# Designing a nanobody against a Bacillales DUF1027 protein

The target is a DUF1027 domain-containing protein from Bacillales, possibly a single domain of it. Its site spans helix, strand and loop residues, mixing aromatic and aliphatic side chains with charged ones.

Target sequence: MVCIQNTCYEIVEDYREGFNEEAFKARYAEILSKYDYIVGDWGYEQLRLRGFFDDSQKNVPYDSKISTLREYIYEYCNFGCKYFVLKKIKN

Starting nanobody: EVQLVESGGGLVQPGGSLRLSCAASGFTISDAWMSWVRQAPGKGLEWIGEILPSGFTLYNPSLKSLVTISRDNSKNTLYLQMNSLRAEDTATYYCTAFLLGGGGSGPPGDYWGQGTTVTVSS

Backbone model:
Amino acid sequence: MVCIQNTCYEIVEDYREGFNEEAFKARYAEILSKYDYIVGDWGYEQLRLRGFFDDSQKNVPYDSKISTLREYIYEYCNFGCKYFVLKKIKN
Amino acid sequence: EVQLVESGGGLVQPGGSLRLSCAASGFTISDAWMSWVRQAPGKGLEWIGEILPSGFTLYNPSLKSLVTISRDNSKNTLYLQMNSLRAEDTATYYCTAFLLGGGGSGPPGDYWGQGTTVTVSS
């Protein structure tokens, strides 16, 4: 579990030890709190964060749904790169 | 060499349950994104859900209450449990694997089985 600015997240995937709490907090922006998931990848040398919505959310862009995560990882996180998936914990 | 072999399909009555299996070889399934996809006669592909390397599952919201994806890593086998089957669940069911290449398993890429057919009919 990791918490930042009143939002807590469960780590649901930590591929090749991609999660680094210090890097995550350094890259975090409050606008990410609206998403159901945050995905971090090391496809480049620096951590990149992207938000996704649960597929049950309505009126959100298709490419922001968590079911498109596979396409994102394929395109941006080249084979063998490190990544992680955080799921927002609801009260 | 990567292979996926689905089994467990067949004829089942409406309201029944069925468990499909996908035996994987040539890689370790916990290194991959494993998915189930189906295709009803005359229709396009419909994603059912997937299980990530960590074991976390994601489901098509329209099917979430009817299906459960699991795996047995000691048998290198993926499963799809289906309940309360209806005629519209008649389809060919495919197992897929997306290998990322970082785990020392088989070659990176997308792999598909040949499918197993489920027919729901009284």

All structures are computed, and each effect reflects how a model rates the interface rather than any measurement. Numbering is sequential along each chain, and each mutant is compared with the template, the best design so far.

## 1. Phe56→Val and Gly102→Gln

What happens when the binder takes Phe56→Val in CDR2 and Gly102→Gln in CDR3? Predicted affinity decreases sharply. Phe56 rests against target Val12, Tyr37 and Lys87, while Gly102 grazes target Tyr15, Arg16 and Gly80. The mutant cannot be placed reliably, and neither replacement can be blamed alone.

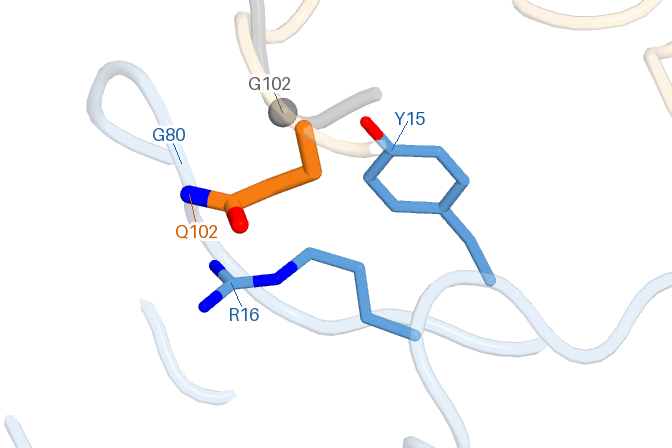
Gly102→Gln near target Tyr15, Arg16 and Gly80, with the old residue gray, the new orange and the target blue. Each close-up shows one of several predicted models, with close polar atoms joined by dashes; a bond that most other predictions lack is treated as absent in the text.

## 2. Pro108→Val

Does Pro108→Val in CDR3 make a difference? The mutant ranks about the same, so the template stays. Both small nonpolar side chains lie against target Phe79.

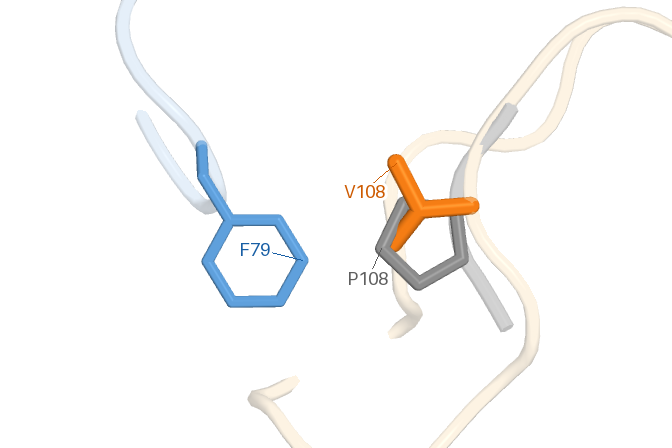
Pro108→Val beside target Phe79.

## 3. Phe98→Tyr

What about adding a hydroxyl in CDR3, with Phe98→Tyr? Predicted affinity is essentially unchanged, and phenylalanine remains. Either ring meets target Arg70 and Tyr74.

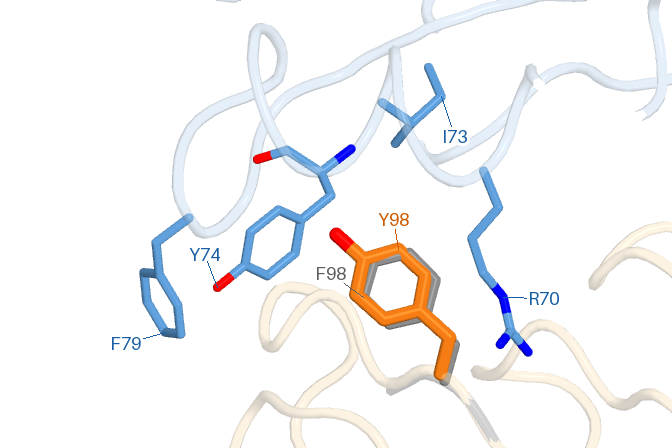
Phe98→Tyr with target Arg70, Ile73, Tyr74 and Phe79.

## 4. Leu99→Phe and Gly102→Ser

How does CDR3 respond to Leu99→Phe with Gly102→Ser? The predicted effect is negative. Position 99 loses its faint touch on target Phe79, although Ser102 hydrogen-bonds to target Arg16 and binder Leu100 reaches target Ile73. These contacts do not readily explain the decline.

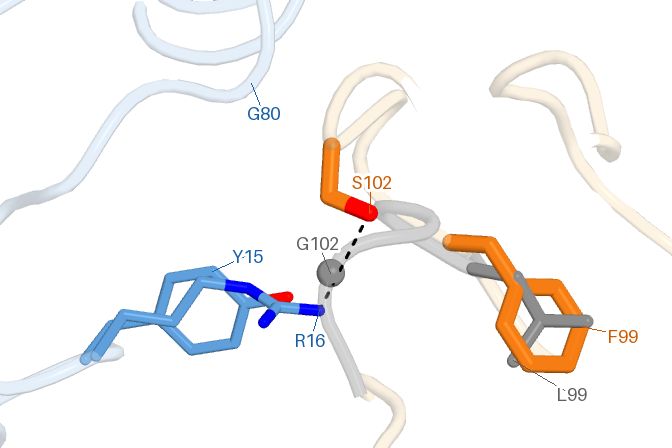
Gly102→Ser and Leu99→Phe with target Tyr15, Arg16 and Gly80.

## 5. Pro53→Arg

What does Pro53→Arg do in CDR2? This mutant is predicted to bind more weakly. Proline sits against target Glu13 and Tyr15. Arginine keeps the Tyr15 contact and bonds to Glu13 through its backbone, but its charge finds no salt bridge.

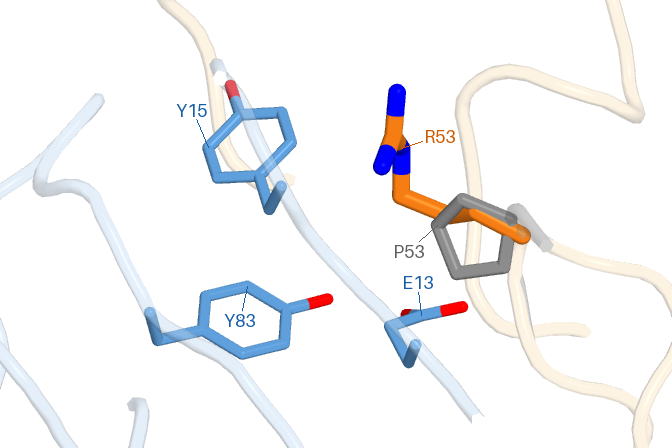
Pro53→Arg with target Glu13, Tyr15 and Tyr83.

## 6. Pro53→Ser

And a small polar residue there, Pro53→Ser? It also ranks lower. Serine hydrogen-bonds to target Glu13 through backbone and side chain, and polar contacts appear elsewhere, yet these may not repay the loss of proline's packing.

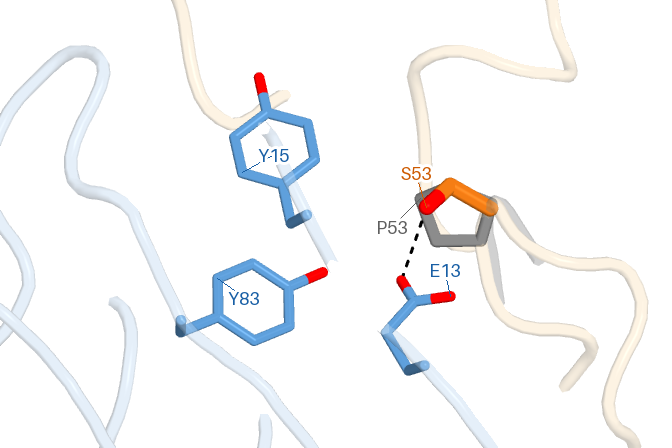
Pro53→Ser with target Glu13, Tyr15 and Tyr83.

## 7. Leu52→Lys and Ala97→Gln

What follows from pairing Leu52→Lys in CDR2 with Ala97→Gln in CDR3? The predicted effect is strongly negative. Leu52 lies against target Glu13, and Ala97 only brushes target Arg70. Lysine might seem a natural partner for glutamate, but no dependable complex emerges, and the two effects cannot be separated.

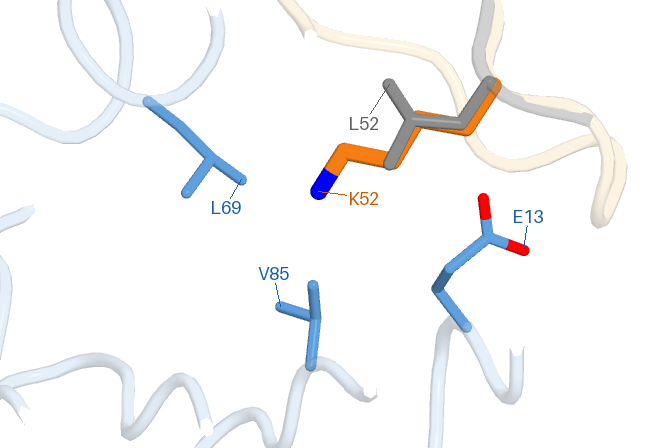
Leu52→Lys, overlaid on the template's pose, with target Glu13, Leu69 and Val85.

## 8. Trp33→Tyr

How does a smaller aromatic fare in CDR1, with Trp33→Tyr? Predicted affinity decreases. Tyrosine preserves the packing on target Leu69 and Tyr83 and the hydrogen bond to Tyr83, but loses target Arg70. Spanning all three probably takes tryptophan's broader ring system.

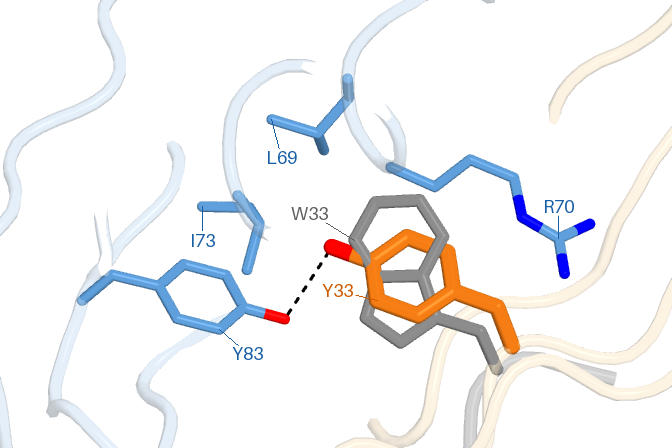
Trp33→Tyr with target Leu69, Arg70, Ile73 and Tyr83.

## 9. Phe56→Leu

What if the only replacement is Phe56→Leu? The mutant is predicted to bind worse, and its position on the target becomes uncertain. Leucine is hydrophobic too, so the patch of target Val12, Tyr37 and Lys87 appears to prefer phenylalanine's size and flat shape.

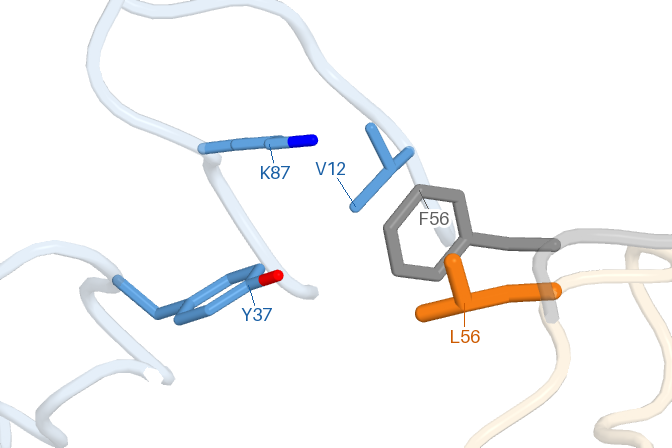
Phe56→Leu with target Val12, Tyr37 and Lys87.

## 10. Pro53→Thr

Where does Pro53→Thr land? It ranks higher and becomes the template. Like serine, threonine bonds to target Glu13 through backbone and hydroxyl, but here it also retains the packing on target Tyr15. Elsewhere, binder Glu50 gains a salt bridge to target Arg70, and binder Phe98 reaches target Ile73. Serine gains that bridge too, so threonine's branched shape is the likelier distinction.

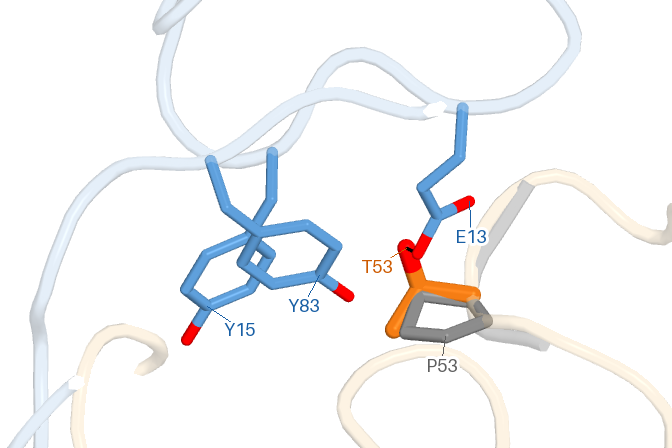
Pro53→Thr with target Glu13, Tyr15 and Tyr83.

## 11. Leu58→Ile and Pro108→Arg

What comes of Leu58→Ile in CDR2 together with Pro108→Arg in CDR3? Predicted affinity increases, and both enter the template. Position 58 keeps target Ile66 but gives up Tyr37, and binder Gly102 loses a backbone bond to target Tyr15.

Where proline meets only target Phe79, Arg108 lies along Tyr74, Asn78 and Phe79 and hydrogen-bonds to the target backbone at Ile73, Tyr74 and Cys77. Arginine's reach and multiple donors suit such a cluster of carbonyls, though this mutant does not isolate either replacement.

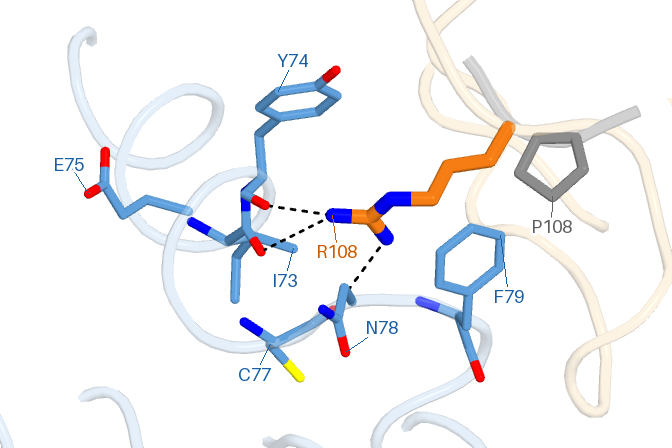
Pro108→Arg with target Ile73, Tyr74, Cys77, Asn78 and Phe79.

## 12. Phe56→Tyr and Arg108→Gln

How do Phe56→Tyr and Arg108→Gln compare with this template? The mutant is predicted to bind much more weakly. Tyr56 keeps the ring's packing and adds hydrogen bonds to target Tyr37 and Lys87, whereas Gln108 retains only target Phe79. Losing arginine's network is a plausible cause, but a cost from the new hydroxyl cannot be excluded.

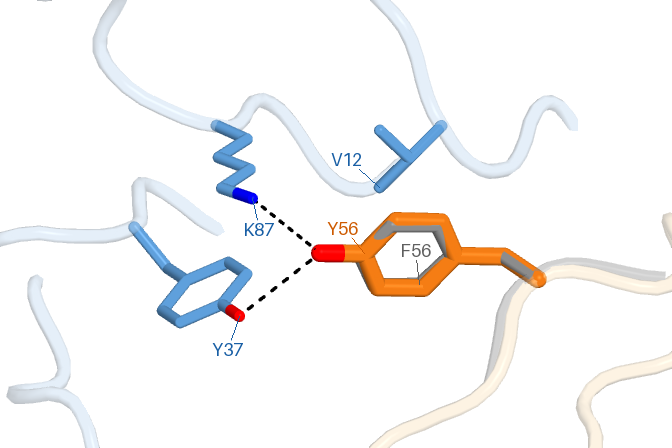
Phe56→Tyr with target Val12, Tyr37 and Lys87.

## 13. Thr57→Ile

What does Thr57→Ile in CDR2 bring? The predicted effect is positive, and the replacement is carried forward. Neither residue touches the target consistently, so the contacts leave this gain unexplained.

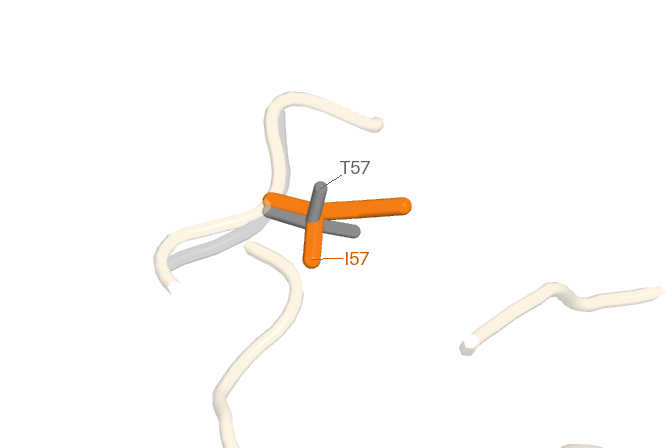
Thr57→Ile, with no target residue close enough to draw.

## 14. Ile58→Val

Does one carbon matter next door, in Ile58→Val? Predicted affinity decreases. Isoleucine rests on target Ile66, while valine merely skims it and target Tyr37, presumably being too short to fill the space.

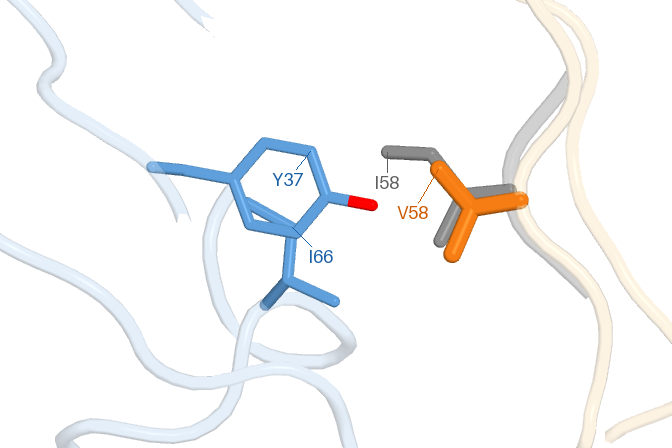
Ile58→Val with target Tyr37 and Ile66.

## 15. Ser54→Glu

How does CDR2 take Ser54→Glu? The mutant ranks far lower. Serine's hydroxyl bonds to the backbone of target Val12 and to target Glu13. Glutamate loses both bonds and lies against target Glu13 and Asp14, where like charges probably repel. Neighboring binder residues gain backbone bonds to Glu13, but Phe56 loses target Lys87.

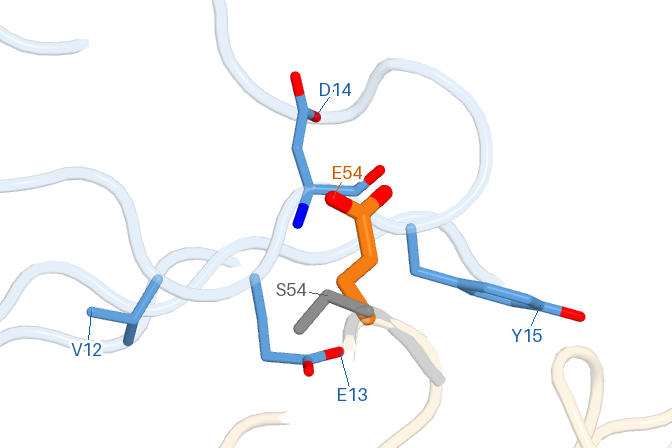
Ser54→Glu with target Val12, Glu13, Asp14 and Tyr15.

## 16. Trp33→Asp

What should we expect from Trp33→Asp in CDR1? Predicted affinity decreases steeply, and the model finds no trustworthy arrangement. In this template tryptophan covers target Leu69, Arg70, Ile73 and Tyr83, a largely nonpolar surface that a small acid is unlikely to match.

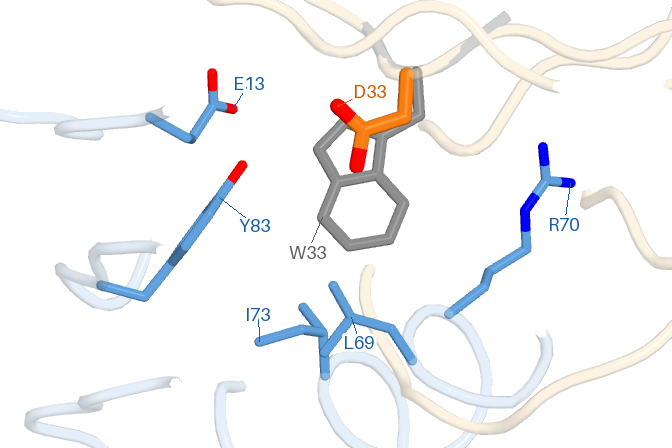
Trp33→Asp, overlaid on the template's pose, with target Leu69, Arg70, Ile73 and Tyr83.

## 17. Phe98→Tyr

How does Phe98→Tyr fare in the current template? This time the mutant is predicted to bind worse. Phe98 now contacts target Ile73 as well as Arg70 and Tyr74, and tyrosine gives up Ile73. That may be why a once neutral replacement carries a cost.

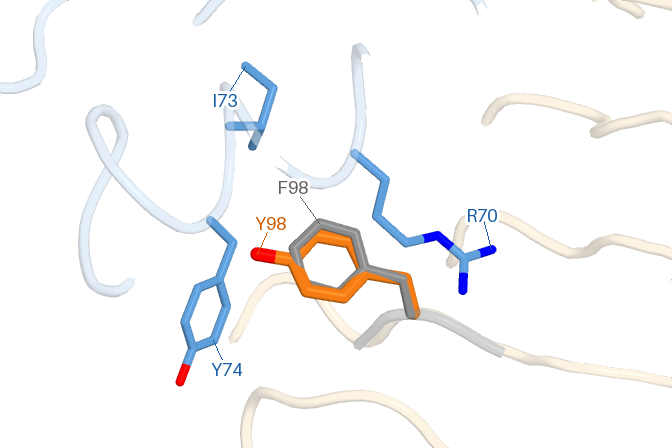
Phe98→Tyr with target Arg70, Ile73 and Tyr74.

## 18. Trp33→Arg and Ser35→Lys

What about two positive charges in CDR1, Trp33→Arg and Ser35→Lys? The predicted effect is strongly negative. Arg33 forms a salt bridge with target Glu13 but abandons Tyr83, and binder Ser54 loses its hold on Glu13. Lys35 puts a like charge beside target Arg70, where serine offers a hydrogen bond. Either replacement, or both, could be responsible.

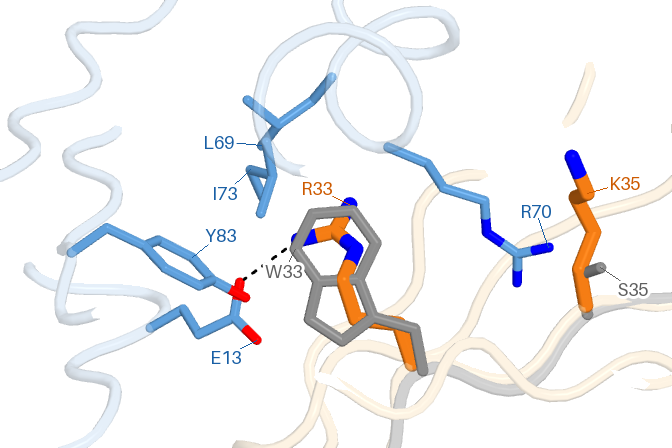
Trp33→Arg and Ser35→Lys with target Glu13, Leu69, Arg70, Ile73 and Tyr83.

## 19. Thr53→Ser

What happens when Thr53→Ser removes a methyl group? The mutant ranks far lower. Serine keeps the side-chain bond to target Glu13 but loses the backbone one. Threonine's branch may help hold the loop in shape, although so small a contact change hardly explains the size of the drop.

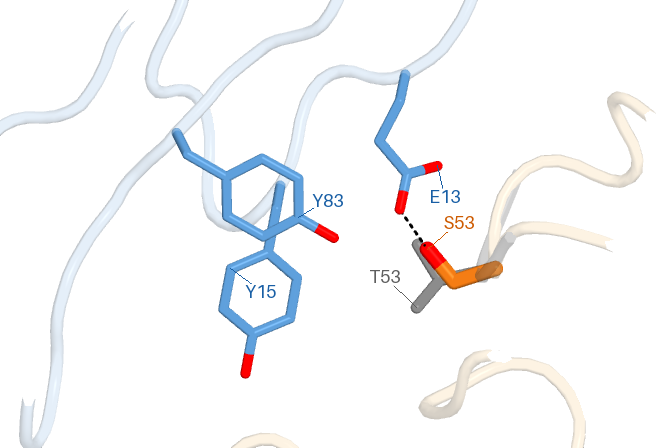
Thr53→Ser with target Glu13, Tyr15 and Tyr83.

## What this target wants from a binder

The best design carries Pro53→Thr, Thr57→Ile, Leu58→Ile and Pro108→Arg. It is predicted to bind far better than the start, with a confidently modelled interface.

Final nanobody: EVQLVESGGGLVQPGGSLRLSCAASGFTISDAWMSWVRQAPGKGLEWIGEILTSGFIIYNPSLKSLVTISRDNSKNTLYLQMNSLRAEDTATYYCTAFLLGGGGSGPRGDYWGQGTTVTVSS

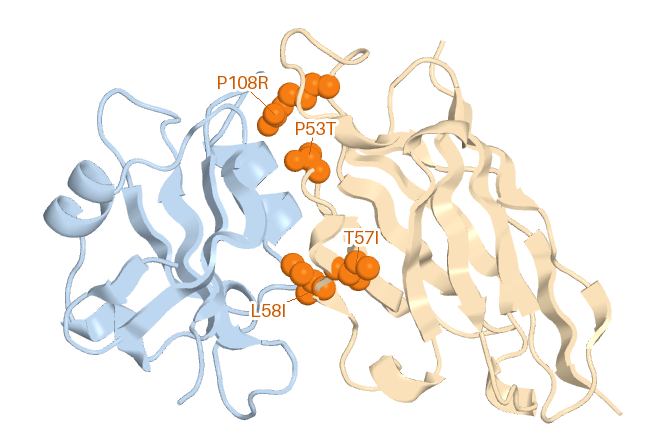
The final complex, with the target pale blue, the binder pale orange and the changed side chains as orange spheres.

The predictions favor an aromatic core on the binder: tryptophan at 33 over the target's helical residues and Tyr83, phenylalanine at 98 against target Arg70, Ile73 and Tyr74, and phenylalanine at 56 on target Val12, Tyr37 and Lys87. Binder Ser35, Glu50, Thr96 and Asp110 give Arg70 polar and acidic partners, though none is tested alone.

Near target Glu13, they favor compact hydroxyl side chains, specifically threonine at 53 and serine at 54. Isoleucine at 58 reaches target Ile66, arginine at 108 appears well suited to the target backbone at Ile73, Tyr74 and Cys77, and isoleucine at 57 helps without steady contact.

The predictions argue against shrinking positions 33, 56 or 58, against serine at 53 or glutamate at 54, and against paired positive charges at 33 and 35. Several mutants gain hydrogen bonds yet rank lower, so a new bond is best weighed against the packing and bonds lost with it.